The binder covers a surface of a GNAT family acetyltransferase from Bacteroidales that runs from an exposed helix, past several loops, to a group of strands. All structures and binding outcomes here are computed, not measured.

Target sequence: METERILLRYWEESDAEALFKYASDPDVGPRAGWPTHKSVEESREIIRTFFHNETTWAIVLKETGEAIGCIGYYTHETSNIPIGENDCEVGYWVGKPYWNKGICTEALKLMLDYCIQVKHFENIWADHFIGNPASGRVMEKCGFADTGMLNKCSQLVDGDKDMVKVFKYKG

Starting binder, a 65-residue minibinder: QSDREIKRIAKRLIRRVEREPPNPDALSLVSRLTEVVRSSDDPELQRALAALKKRWFRYAAGFNQ

The binder's second and third helices lie against the target helix carrying T49 and F50, and its C-terminal tail reaches the strands around target Y74 and Y92. Each candidate is made from, and compared with, the best design so far, called the parent. Swaps always refer to binder residues.

## Candidate 1: F63->P + Q65->N

Against the target, the F63->P + Q65->N form is predicted to perform on a par with the parent, which stays. Both swaps shrink tail residues but preserve their hydrogen bonds to target Y74, Y92 and F129. Proline covers less of the strands, while asparagine adds a backbone bond to target N132. Binder G62 loses its bond to target W34, so gains and losses may cancel.

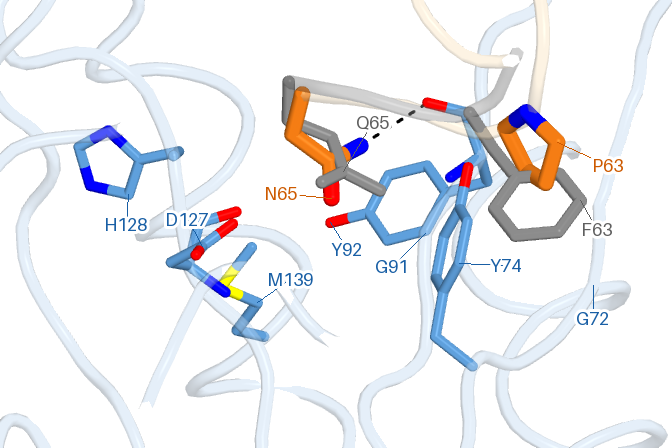
F63->P + Q65->N near target Y74, Y92 and H128, with old side chains in gray, new ones in orange and target residues in blue. The close-ups each come from a single predicted structure, whose polar contacts are dashed; some don't hold up in repeat predictions, and the text doesn't count them.

## Candidate 2: E35->P + R58->L

Predicted affinity for E35->P + R58->L declines from the parent, and the model cannot place this binder with confidence. In the parent, binder R58 forms a salt bridge with target E89 and a hydrogen bond to N80, which a leucine side chain cannot do. Binder E35 only grazes target R48, but proline there could distort the second helix. Either swap may be responsible.

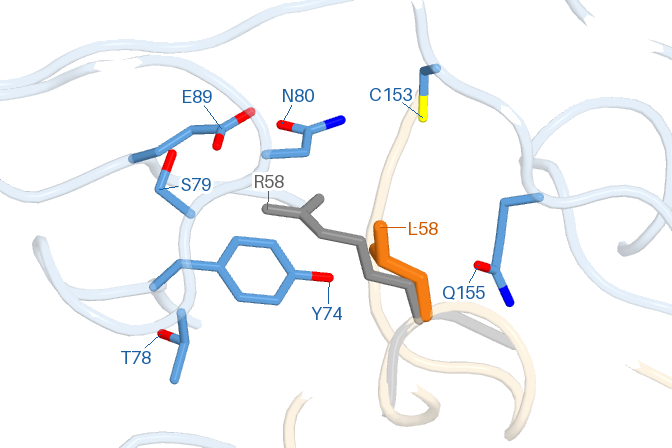
R58->L beside target Y74, N80 and E89.

## Candidate 3: P22->K + V30->L

The candidate is P22->K + V30->L, and it is modelled to bind as tightly as the parent. Loop position 22 goes from no stable contact to brushing target Q155 and L156. In the second helix, leucine rests on target F50 just as valine does. Neither swap is kept.

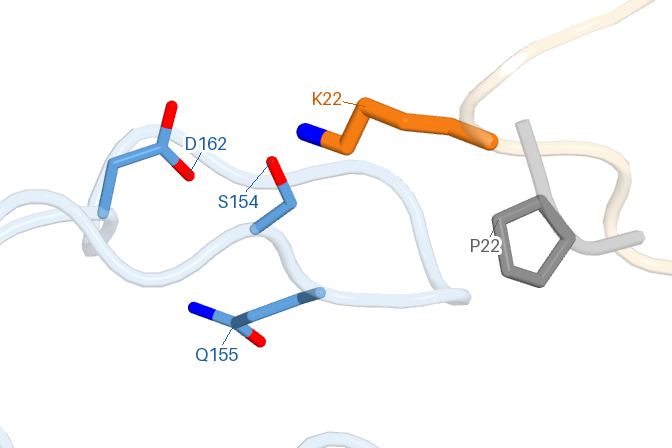
P22->K near target S154, Q155 and D162.

## Candidate 4: P24->L + E35->Y + F57->P

The P24->L + E35->Y + F57->P variant is predicted to engage the target less strongly than the parent, and has no reliable pose. Binder P24 and E35 are peripheral, whereas F57 sits against target F50, F51, T56 and Y74. Proline removes that ring and may bend the third helix, making it the likeliest cause, though it is not tested alone.

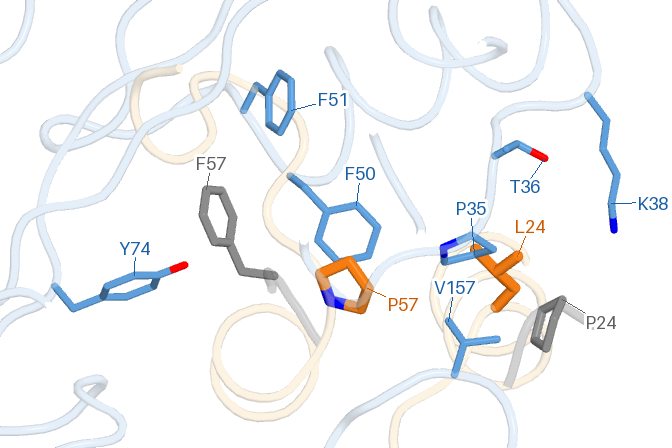
F57->P and P24->L laid onto the parent's pose, with target K38, F50, F51 and Y74.

## Candidate 5: P24->R + R58->I

Consider P24->R + R58->I, which leaves predicted binding about where it is. At the start of the second helix, proline hardly reaches target K38, while arginine forms a salt bridge with target E42 and a hydrogen bond to the T36 backbone. Isoleucine at 58 gives up the links to target E89 and N80. One polar anchor seems to be traded for another, and the parent stays.

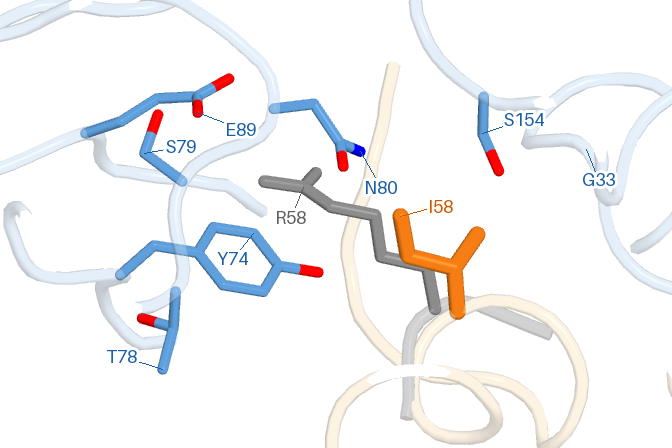
R58->I beside target Y74, N80 and E89.

## Candidate 6: Y59->R

With Y59->R, the binder is expected to bind much as before. The third-helix tyrosine lies against target P35 and V157, while arginine only skims W34, P35 and Q155. The ring therefore looks dispensable, though new contacts elsewhere may compensate. The swap is not kept.

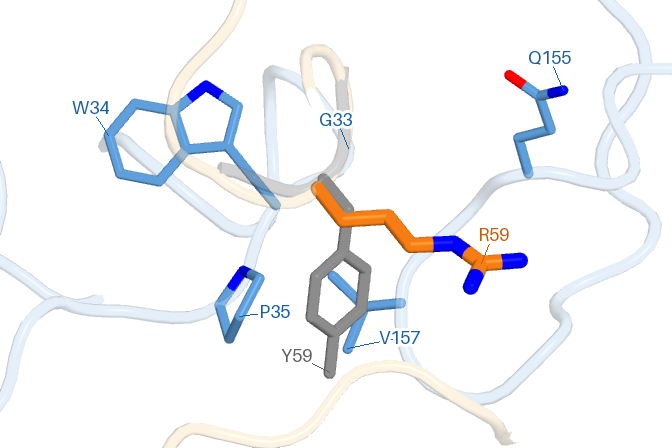
Y59->R near target W34, P35, Q155 and V157.

## Candidate 7: P24->R

The P24->R form is predicted to perform better than the parent, and replaces it. Where proline makes almost no contact, arginine again reaches target E42 and the T36 backbone, and lies along P35 and K38. These gains apparently outweigh having the positive K38 nearby. By inference, R58->I cancels this benefit in candidate 5.

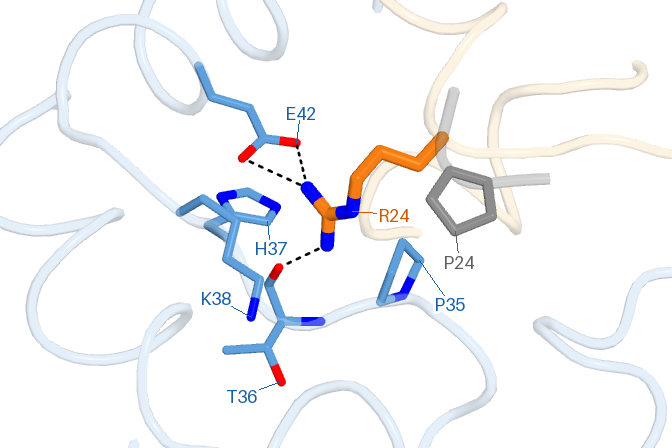
P24->R among target T36, K38 and E42.

## Candidate 8: F57->L + A61->G

Predicted affinity for F57->L + A61->G improves on the parent, and both swaps carry forward. Leucine keeps the hydrophobic contact with target F50, F51 and Y74 but lets go of T56. Glycine, at the start of the tail, gives up contact with target W34 and retains the backbone hydrogen bond to W93, which binder G62 now bonds to as well. Smaller residues may let the tail settle more easily, but the two effects cannot be separated.

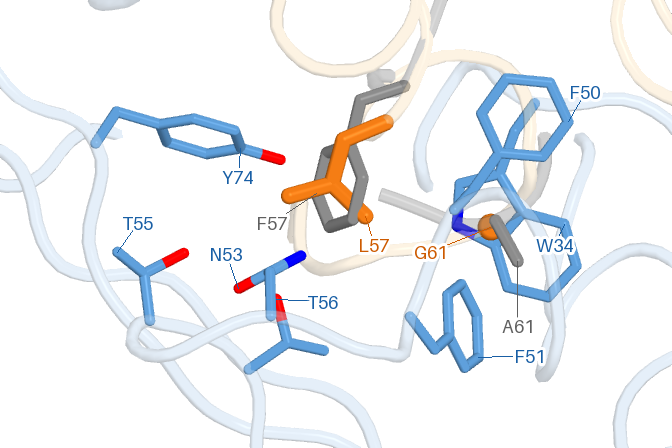
F57->L + A61->G with target W34, F50, F51 and Y74.

## Candidate 9: R58->T

Here the swap is R58->T, and the result is a looser predicted binder than the parent. Threonine hydrogen-bonds to target Y74 and touches Q155, but loses arginine's salt bridge with E89 and its bond to the T78 backbone. Binder Q65 also sheds contacts. This single swap suggests that the site favors a long, positive side chain.

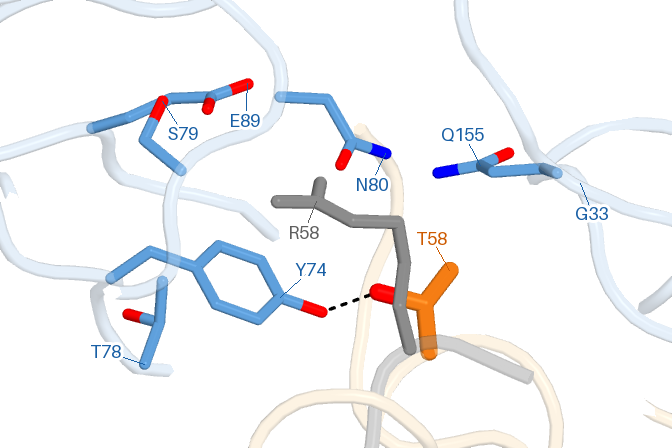
R58->T beside target Y74, T78, E89 and Q155.

## Candidate 10: L27->Y + E35->M

The L27->Y + E35->M variant engages the target far less strongly than the parent in the model. Tyrosine touches target F50, as leucine does. Methionine lies across target E45, R48 and T49 but forfeits the salt bridge that binder E35 makes with R48 in this parent. Binder R24 also loses its bond to target T36. The lost charge pair or a helix displaced by the larger ring could explain the drop.

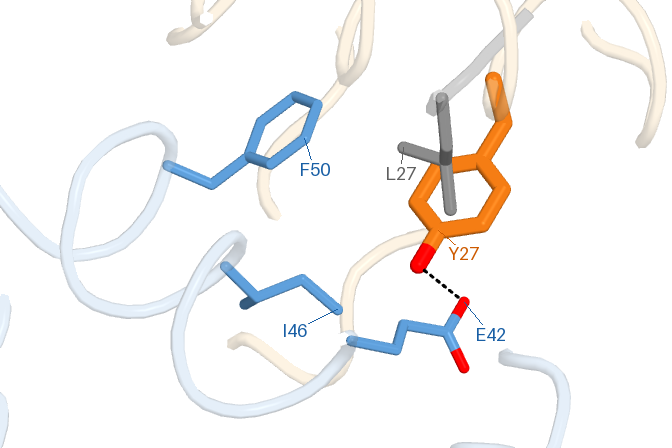
L27->Y near target E42, I46 and F50.

## Candidate 11: E35->Q + L57->A + R58->Y

Consider E35->Q + L57->A + R58->Y, which sharply worsens predicted binding and leaves the pose uncertain. The swaps remove the charges that pair with target R48 and E89, along with most of the side chain that meets F50, F51 and Y74. Each loss could matter, and their shares are unknown.

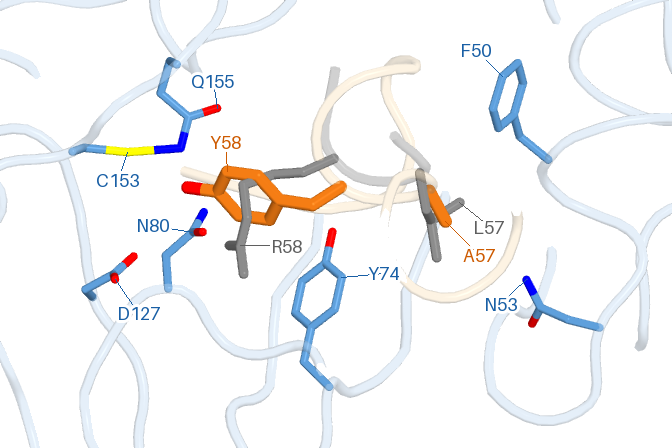
L57->A and R58->Y with target F50, Y74 and N80.

## Candidate 12: K53->Q

With K53->Q, the binder is expected to bind less avidly. This third-helix position moves from touching target T49 to touching F50, and binder Y59 and Q65 lose contact with target L156 and G91, respectively. The lysine has no salt bridge to lose, so the contacts offer no clear explanation.

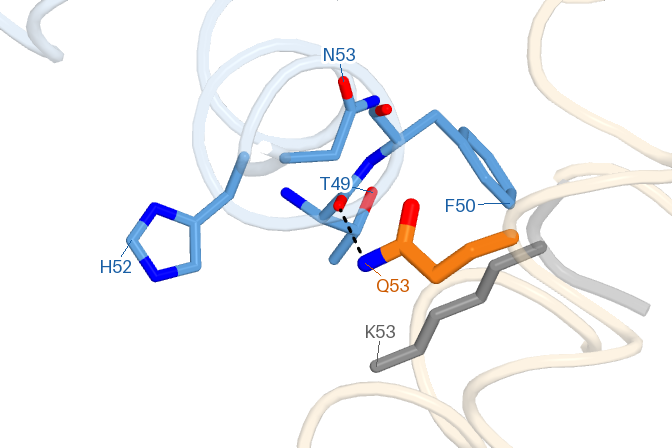
K53->Q beside target T49 and F50.

## Candidate 13: V30->L + K53->R + R58->M

Against the target, the V30->L + K53->R + R58->M form is predicted to perform worse than the parent. Leucine stays on target F50, and arginine at 53 adds a hydrogen bond to the T49 backbone. Methionine still lies on target Y74 and N80 but cannot pair with E89. As in candidate 9, losing that charge is a plausible cause, which suggests that length alone is not enough.

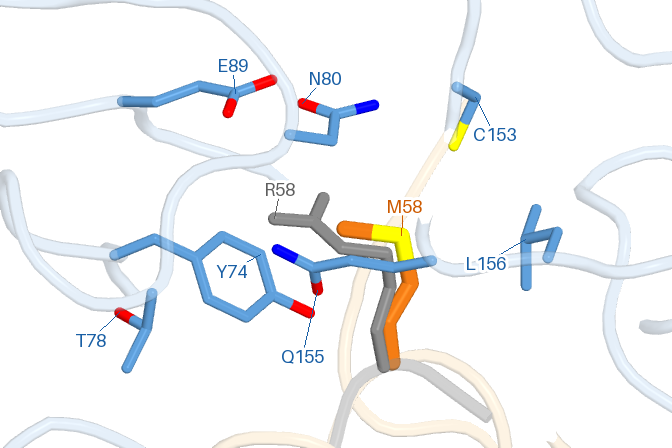
R58->M among target Y74, N80, E89 and L156.

## Candidate 14: L27->F + L57->Y + N64->Q

Predicted affinity for L27->F + L57->Y + N64->Q falls far below the parent's. Both rings gain contacts: phenylalanine extends to target E42 and I46, and tyrosine hydrogen-bonds to T56. The tail fares poorly, however. Glutamine loses asparagine's bond to the target A32 backbone, and the bonds from binder G62 and Q65 to target W93 and D127 disappear. Added bulk may be unseating the tail.

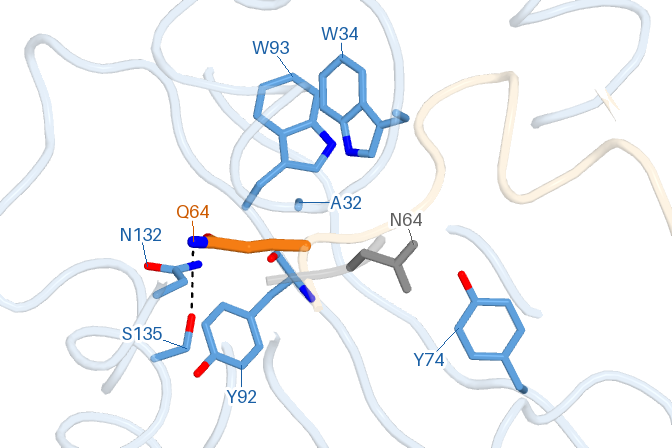
N64->Q near target A32, W34 and Y92.

## Candidate 15: A60->K + G61->N

The candidate is A60->K + G61->N, a much looser predicted binder than the parent, with no dependable pose. In the parent, binder A60 nestles against target I46 and F50 with a backbone bond to H37, and G61 bonds to W93. This junction of helix and tail probably has too little room for one or both larger side chains.

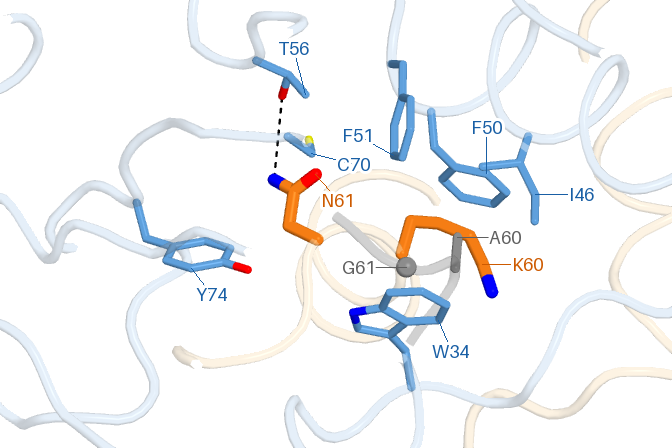
A60->K + G61->N with target W34, I46, F50 and F51.

## Candidate 16: F63->P + Q65->N

The F63->P + Q65->N variant is now predicted to engage the target more strongly than the parent, and takes its place. Proline lies on target T56, C70 to G72, Y74 and G91, keeping the backbone bond to Y74. Asparagine retains the bonds to target Y92, D127 and F129 and adds one to N132.

The same pair is neutral in candidate 1, so its value seems to depend on the swaps adopted since. Perhaps a rigid proline helps once G61 has made the tail more flexible.

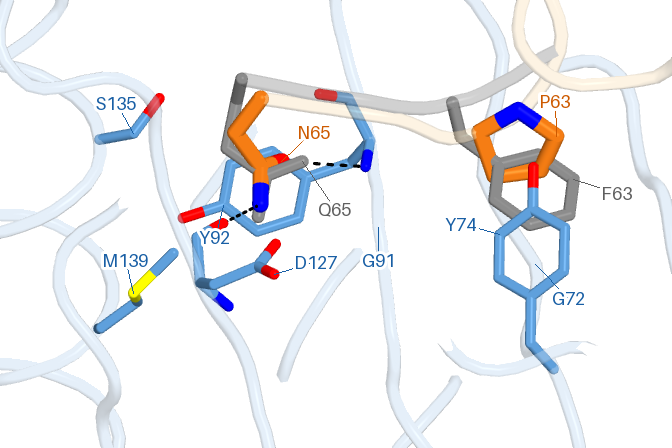
F63->P + Q65->N with target G72, Y74, Y92 and D127.

## Candidate 17: G62->A

Consider G62->A, which worsens predicted binding. Like glycine, alanine only brushes target W34, F51, C70, Y74 and W93, though it also nears T56. Meanwhile, binder P63 loses its packing against target T56 and Y74, and binder N65 leaves target S135. The methyl group may nudge the tail out of place, or the backbone may need a shape that glycine adopts more readily.

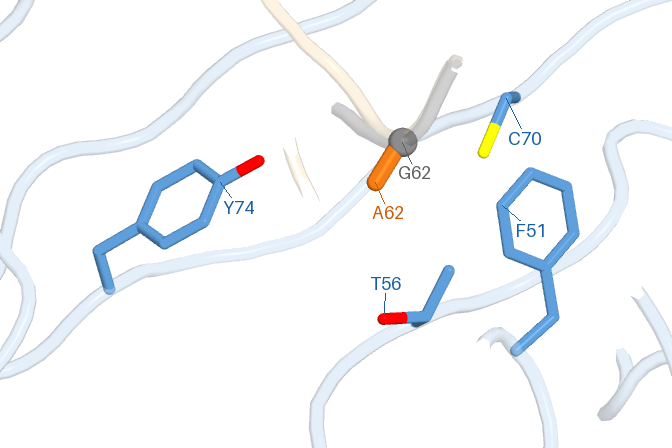
G62->A near target F51, T56, C70 and Y74.

## Candidate 18: L27->I + V30->L + S31->I

With L27->I + V30->L + S31->I, the binder is expected to bind more avidly, and it becomes the parent. Positions 27 and 30 remain on target F50. At 31, serine's hydrogen bond to target T49 gives way to isoleucine lying across E45, T49 and F50. A fuller aliphatic face on the second helix plausibly suits that aromatic ring, although no swap is isolated.

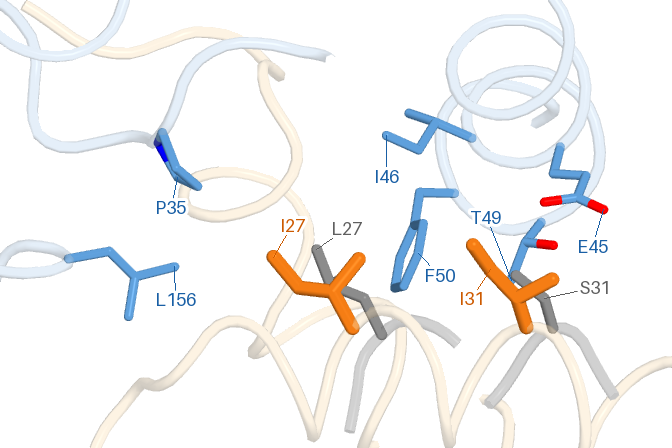
L27->I and S31->I with target E45, I46, T49 and F50.

## Candidate 19: K53->Y + N64->L

The K53->Y + N64->L form is predicted to perform worse than the parent. Tyrosine touches target T49 and F50 as lysine does, but binder I31 loses both of those contacts, perhaps through crowding. Leucine reaches target F129 and L156 at the cost of the hydrogen bond to A32. Either change could account for the decline.

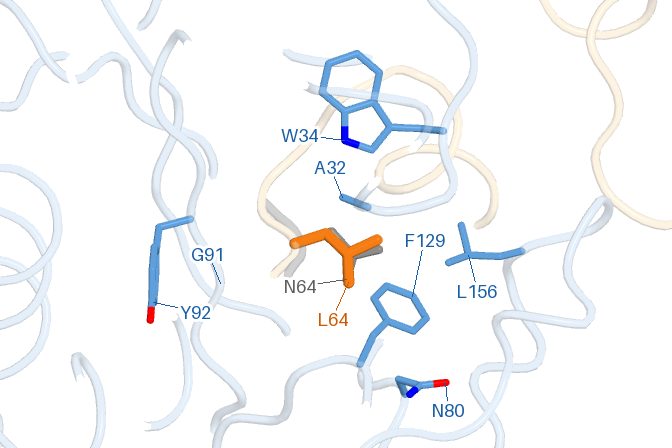
N64->L near target A32, F129 and L156.

## The resulting design

The best design is candidate 18, which carries P24->R + L27->I + V30->L + S31->I + F57->L + A61->G + F63->P + Q65->N. It is predicted to bind far better than the starting binder, with a confidently modelled interface.

Final sequence: QSDREIKRIAKRLIRRVEREPPNRDAISLLIRLTEVVRSSDDPELQRALAALKKRWLRYAGGPNN

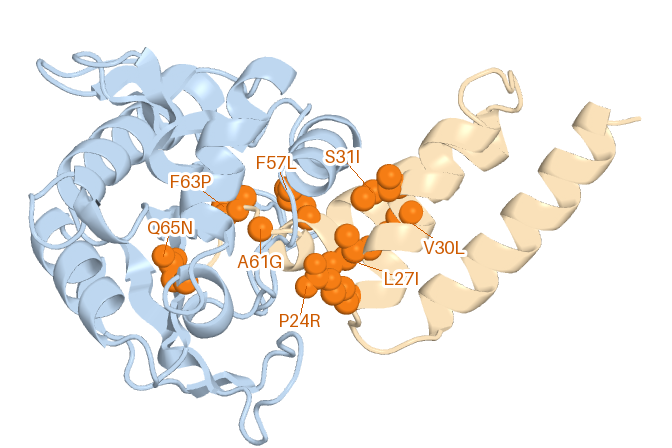
The whole final complex, with the target in pale blue, the binder in pale orange and side chains that differ from the start as orange spheres.

## What the target wants

The predictions favor aliphatic side chains around target F50, supplied by binder I27, L30, I31 and L57, with a small alanine at 60. Around this core they favor arginine at 24, near target T36 and E42, and arginine at 58, paired with target E89. Single swaps support both arginines, as well as lysine over glutamine at 53. Glutamate at 35, opposite target R48, looks worth keeping, although it is only changed alongside other residues. Position 59 tolerates tyrosine or arginine.

Along the target's strands, the predictions favor a compact tail held largely by hydrogen bonds to the target backbone: glycines at 61 and 62, proline at 63, and asparagines at 64 and 65.

They argue against enlarging positions 60 to 62 or removing the charge at 58. On the less certain evidence of combined swaps, they also disfavor aromatic rings at 27, prolines within the helices, and replacing N64. Extra contacts at one position are a poor guide when the same candidate loosens the tail or gives up a salt bridge.